# Editing a minibinder against a Folsomia candida methyltransferase

The target was malonyl-[acyl-carrier protein] O-methyltransferase from Folsomia candida, or possibly one domain of it. The site was a largely hydrophobic stretch of strands, bordered by loops and helices.

Target sequence: MLKSSAEEIPLPDKSIELIIACRSAHWFDLDKLYSEGERVLCPGGVMTFIGTRTMSLTVEYIKDDGRNSELVKITDYIHDFLKPYFPPEAQASTDEYKEIKIPYNDFKRVGGVMDSKVVNLSFIIGLIQSYSMFHNFCRVEGTQEGEDFLENIRKNRFLTATGLEGEDIDEDIFTLKTTYFILMGRLNGTN

Starting 64-residue binder: MILPFPDGSEVEIEISLDEDGNTVVRITDLSDGSELELIFDADAPDRDKDVFVISSEDIRRNRR

Here is the predicted structure of the unmutated complex.
């Protein structure tokens, strides 16, 4: 079994080597997860939390032609606009889960894990649309307000600020950079 | 990153985005190149309650 509820894992004792949660540890009842982890992980098995800092969208133009300072202003604007709609439960991700410690004997933090992907503007807009704070914005302000915000970002921020108004924006001309942090706790396997 | 498993094998964990914006965690057994992909759905409002639970056998079963 590869996917399970964190609160009750329908597997035998000591049957697995790895538990992974991604961008979700702040939602869990961690005491229940740790108890289930201690039960199902074999000795030396690992519990892993992967996350990103919330609102850490980083977008660069694929050509080094000086436009990146404008792109930073755009991502800062998005973050400032959506900040009031940030779910309180997700606050822990803003400091990389600094108050979370996996209570197994060999706890480690790994930061600065980078990934990059060359994307078009539609991908970036779709990613913003998937954010929980954007979902909350739409729930509070209305679906039309959400659509208007995304169109404003696309047209008046990305296209205007980068000087791309007459270009084919379906081309993959942006590098999207994501930085992950990882928490790992290893259940003691020497005994 | 490289993660030792209890049986002495090592796996590599890689994190990326797929074409739909989902987070993909790829786990590769370094002894034979077997790999498993875990997909964390970007648009799953209730994704916050789920974990993936993995055994060495799960990775090897996805070989080929």
């Amino acid at each position: 079994m590869l996917k399970s509820s964190a609160e009750e894992i329908p597997l035998p004792d000591k049957s697995i080597e790895l538990i992974i949660a991604c961008r979700s540890a702040h939602w869990f009842d961690l005491d229940k997860l740790y108890s289930e982890g201690e039960r199902v992980l074999c000795p030396g098995g690992v519990m892993t939390f992967i996350g990103t800092r919330t609102m850490s969208l980083t977008v660069e133009y694929i050509k080094d032609d000086g436009r990146n300072s404008e792109l930073v202003k755009i991502t800062d604007y998005i973050h400032d606009f959506l900040k009031p709609y940030f779910p309180p439960e997700a606050q822990a991700s803003t400091d990389e889960y600094k108050e979370i410690k996996i209570p197994y004997n060999d706890f480690k933090r790994v930061g600065g894990v980078m990934d990059s992907k060359v994307v078009n503007l539609s991908f970036i807009i779709g990613l913003i649309q998937s954010y929980s704070m954007f979902h909350n914005f739409c729930r509070v302000e209305g679906t039309q307000e959400g659509e208007d915000f995304l169109e404003n970002i696309r047209k008046n921020r990305f296209l205007t600020a980068t000087g791309l108004e007459g270009e084919d924006i379906d081309e993959d001309i942006f590098t999207l950079k994501t930085t992950y942090f990882i928490l790992m706790g290893r259940l003691n396997g020497t005994n | 990153m490289i993660l030792p498993f209890p049986d002495g094998s090592e796996v590599e964990i890689e994190i990326s985005l797929d074409e739909d914006g989902n987070t993909v965690v790829r786990i590769t057994d370094l002894s034979d190149g077997s790999e498993l992909e875990l997909i964390f759905d970007a648009d799953a409002p209730d994704r916050d309650k789920d974990v993936f639970v993995i055994s060495s056998e799960d990775i090897r079963r996805n070989r080929r």

All structures and effects on binding here were computed, so they are informed guesses rather than measurements. Each mutant was made from the best design so far, called the template.

## 1. S16E, E19Y, D43S

Between the template and the S16E, E19Y, D43S mutant, neither was predicted to bind better, so the template stayed. Binder Y19 traded a salt bridge to target K117 for packing against that lysine and a hydrogen bond to the target's V118 backbone, perhaps an even exchange. Binder E16 brought like charge near target D115.

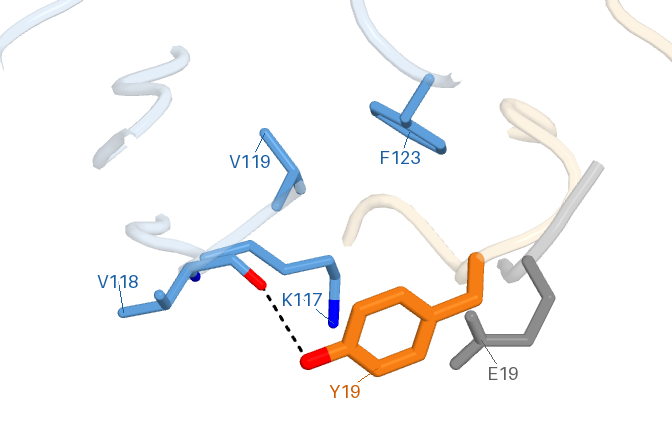
E19Y, with the old side chain gray, the new one orange, and target K117, V118, V119 and F123 blue. Here and below, any dashes link polar atoms that lie close in one sampled model; some don't hold up in repeat predictions, and the text doesn't count them.

## 2. L36F, V51Q, I54R

With L36F, V51Q and I54R, the modelled binding was far looser. Binder V51 had nestled against target I19 and F28, and binder I54 against target L18 and I20, both also making backbone hydrogen bonds. All of these contacts disappeared, probably because polar side chains suited these greasy surfaces poorly.

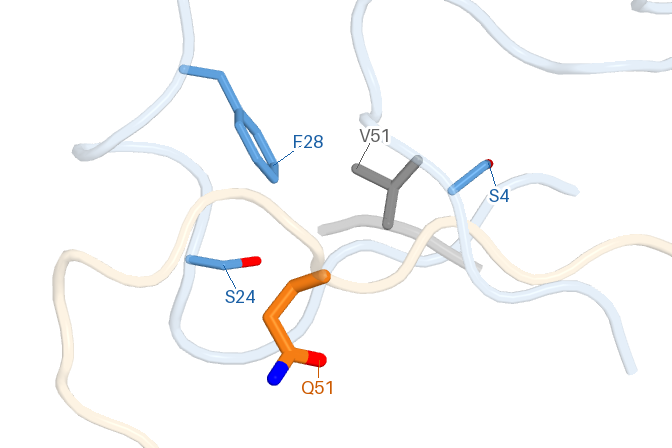
V51Q near target S4, S24 and F28, with the old binder laid onto the new pose.

## 3. L3Y, D50M, V51D

The combination of L3Y, D50M and V51D was predicted to destabilize binding severely. Binder Y3 left target L18 and V46, binder M50 gave up the salt bridge to target K3, and binder D51 lost the valine's packing and backbone pairing. Polarity at position 51 was again a suspect.

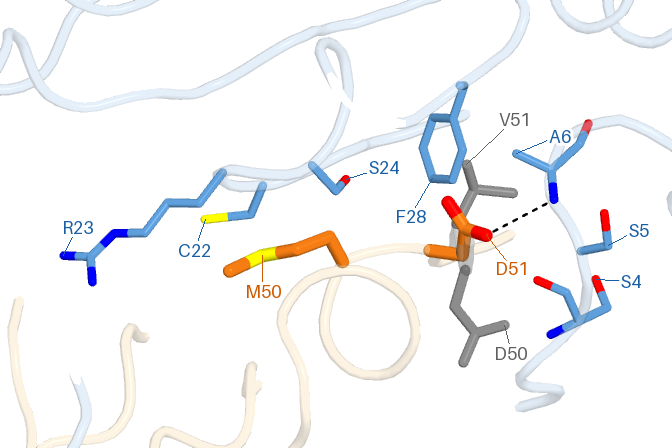
V51D and D50M near target S4, R23, S24 and F28.

## 4. T23D, D43N, I54V

Taken as a whole, the T23D, D43N, I54V mutant was expected to bind more tightly, and it became the template. Binder D23 turned a hydrogen bond with target R23 into a salt bridge and added a hydrogen bond to target Y180. That plausibly outweighed the packing lost by the shorter binder V54, which kept its backbone bonds to target E17 and L18.

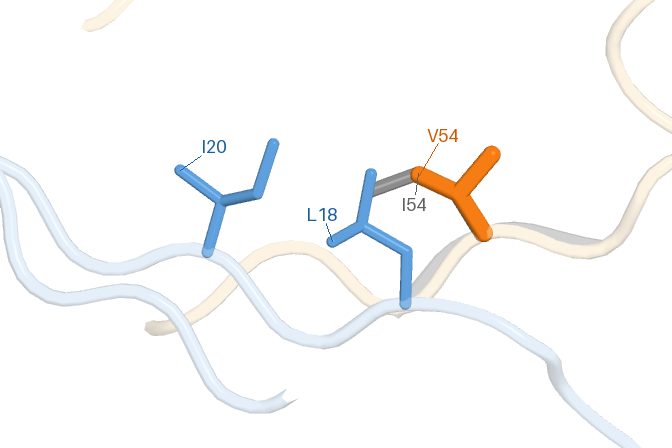
I54V beside target L18 and I20.

## 5. L17V, D23T, F52V

For L17V, D23T and F52V, the prediction was a looser binder than the new template. Binder T23 surrendered the links to target R23 and Y180. Binder V52 kept its backbone bond to target I20, but its smaller side chain met target M1 instead of L2. Either change could have contributed.

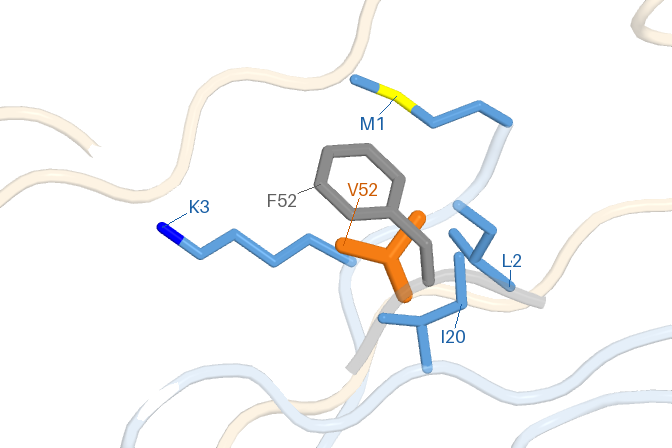
F52V among target M1, L2, K3 and I20.

## 6. L3F, R47I, V54A

Of the template and the L3F, R47I, V54A mutant, the better predicted binder was the template. Binder F3 added target M184, binder I47 reached target W27, and binder A54 retained its backbone pairing. Although packing against target I16 and P43 lapsed elsewhere, the contacts gave no clear explanation.

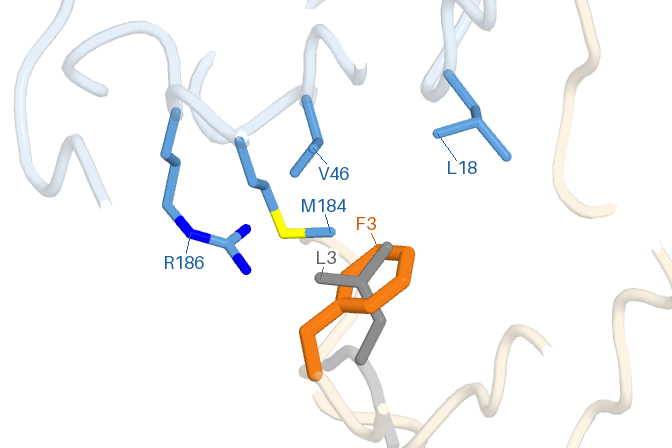
L3F near target L18, V46, M184 and R186.

## 7. F5H, P6Y, V54K

Making F5H, P6Y and V54K gave a far looser binder in the prediction. Binder H5 lost the phenylalanine's contact with target L18, and binder Y6 abandoned the target's C42–G44 turn, where the compact proline had rested. Binder K54 stayed paired through its backbone, but its charge may have been unwelcome beside target L18.

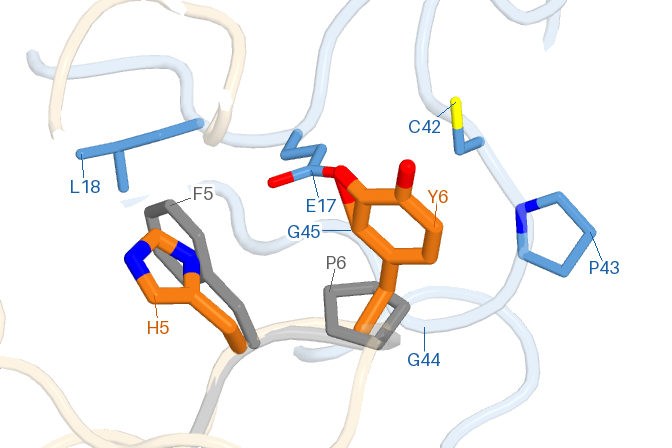
P6Y and F5H near target E17, L18 and C42–G45.

## 8. I13E, L36W, V54I

Together, I13E, L36W and V54I were computed to be strongly destabilizing for binding. Binder I54 regained packing with target L18, but binder W36 lost target L2. Binder E13 placed a carboxylate near the target's hydrophobic L18 and I20, where shedding water would presumably be costly.

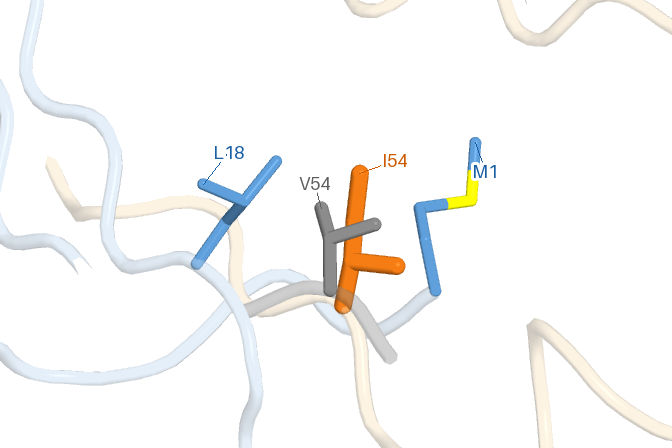
V54I beside target M1 and L18.

## 9. P4V, D23T, I59L

The P4V, D23T, I59L mutant was expected to bind less tightly than the template. Binder V4 preserved the backbone bond to target R186, and position 59 made no lasting contact before or after. The likeliest cause was binder T23, which again lost target R23 and Y180.

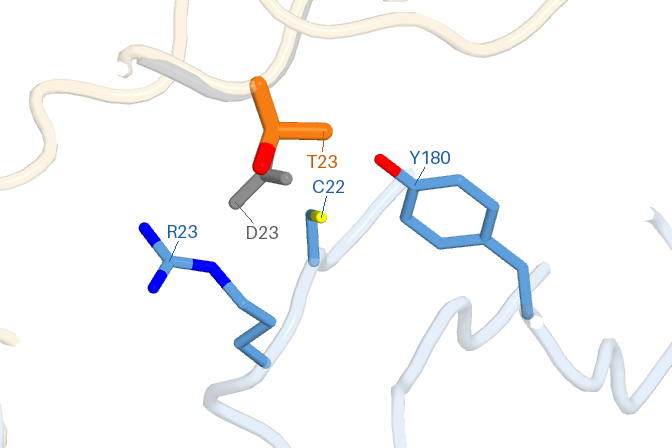
D23T beside target C22, R23 and Y180.

## 10. F5I, L36M, S55T

For F5I, L36M and S55T, the computed outcome was weaker binding. Binder I5 only grazed target E17 and L18, suggesting that a branched side chain could not replace the ring. Binder M36 shifted from target L2 to M1, while binder T55 stayed against target I16.

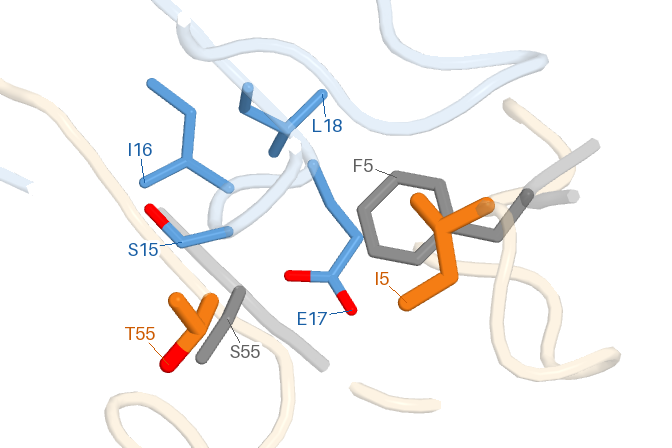
S55T and F5I near target S15, I16, E17 and L18.

## 11. I15K, F40Y, F52Y

Between the I15K, F40Y, F52Y mutant and the template, the prediction favored the template. Binder Y40 exchanged packing against target I20 and A21 for a hydrogen bond to the I20 backbone. Binder Y52 slid from target L2 to M1, and binder K15 set a charge against target I50. Added polarity probably suited this patch poorly.

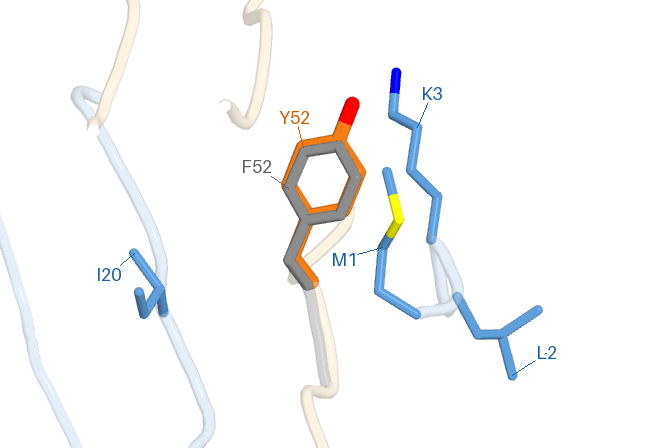
F52Y among target M1, L2, K3 and I20.

## 12. F5S, F52Y, D58L

With F5S, F52Y and D58L, the modelled binder was much looser than the template. The small binder S5 lost target E17 and L18, while binder Y52 and L58 both let go of target L2. Weakening two patches at once may explain the size of the drop.

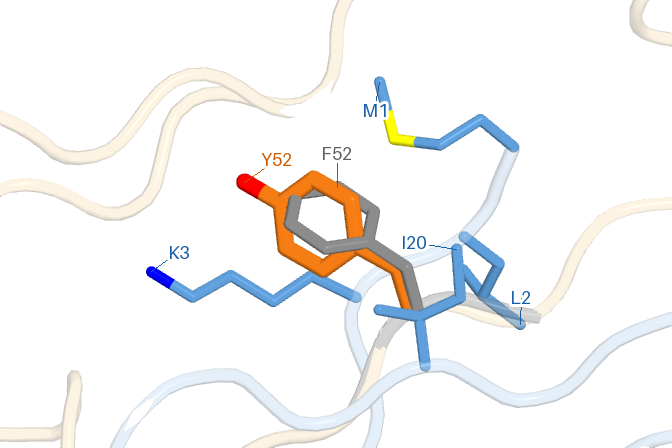
F52Y with target M1, L2, K3 and I20.

## 13. P4K, L17Y, D23T

The set P4K, L17Y and D23T was predicted to destabilize binding. Binder Y17 gained packing with target F123, L127 and T178. That apparently failed to offset the lost salt bridges, from binder position 23 to target R23 and from binder E19 to target K117.

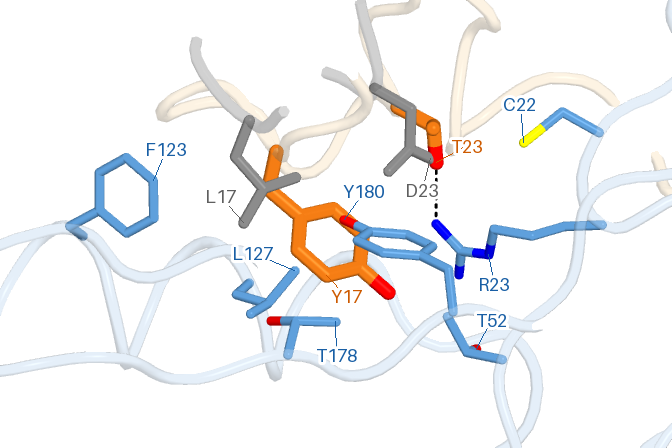
L17Y and D23T near target R23, F123, L127, T178 and Y180.

## 14. A42R, R47S, D50E

The A42R, R47S, D50E mutant was expected to bind more tightly, and it replaced the template. Where alanine had made no lasting contact, binder R42 lay along target G126, L127 and S130, so its reach was the plausible gain. Binder S47 gave up only glancing contacts, and binder E50 rested against target K3 and S4 without the former salt bridge.

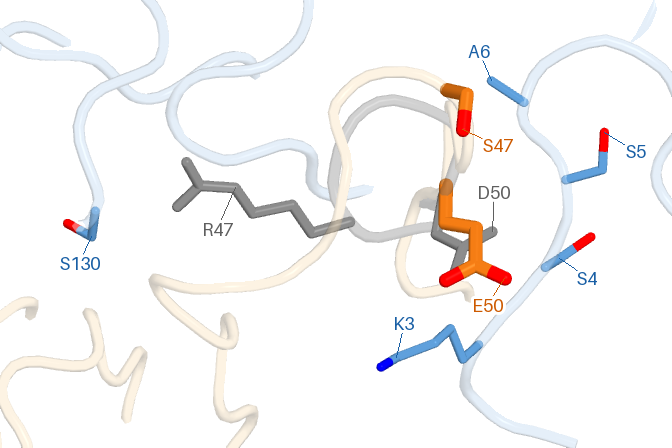
D50E and R47S near target K3, S4 and S130.

## 15. G21I, F40W, D58I

For G21I, F40W and D58I, the prediction was far looser binding. The local contacts did not explain it: binder I21 gained packing with target F123, G126 and L127, binder W40 added a hydrogen bond to the target's C22 backbone, and binder I58 kept target L2. The extra bulk may have displaced the binder's N-terminal segment, whose contacts shifted.

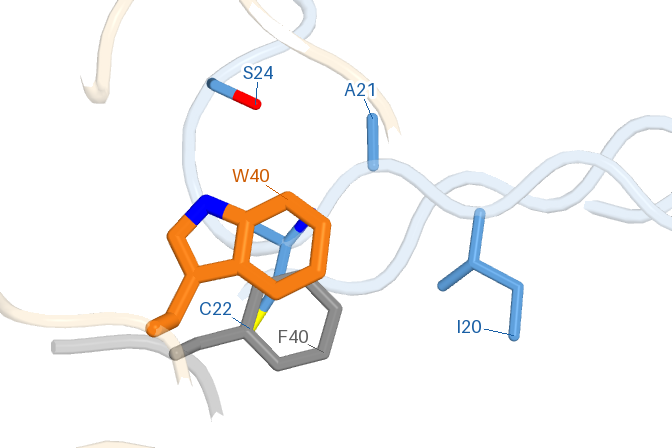
F40W beside target I20, A21, C22 and S24.

## What this target wants

The best design overall was mutant 14, carrying T23D, A42R, D43N, R47S, D50E and I54V. It was predicted to bind better than the start, with a confidently modelled interface.

Final sequence: MILPFPDGSEVEIEISLDEDGNDVVRITDLSDGSELELIFDRNAPDSDKEVFVVSSEDIRRNRR

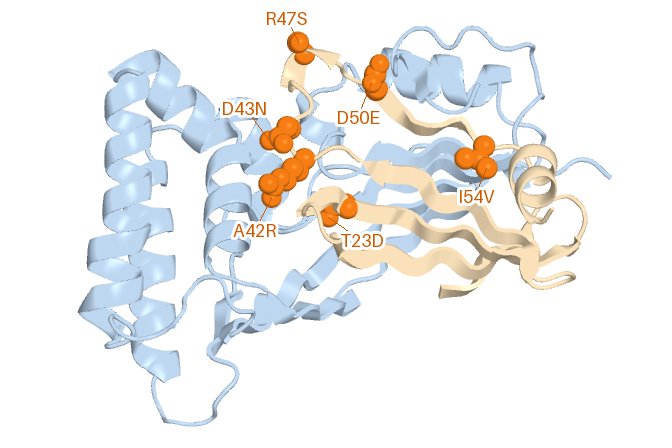
The final complex, with the target pale blue, the binder pale orange and side chains that differ from the start as orange spheres.

No edit was tested alone, so preferences at single positions remain inferences. The predictions favored a binder strand at positions 51–54, backbone-paired with the target and bearing hydrophobic side chains, notably V51 and F52. Around it, they favored binder F5 against target L18, P6 at the target's C42–G44 turn, L36 against target L2, and I15 and F40 on the hydrophobic strands. At the rim, they favored an aspartate at binder position 23 for target R23 and Y180, and a long arginine at position 42 to reach the target helix.

The predictions argued against polar or charged replacements in the hydrophobic center, and against losing the phenyl ring at binder position 5. Larger side chains often added local contacts without improving predicted binding when established contacts were lost elsewhere.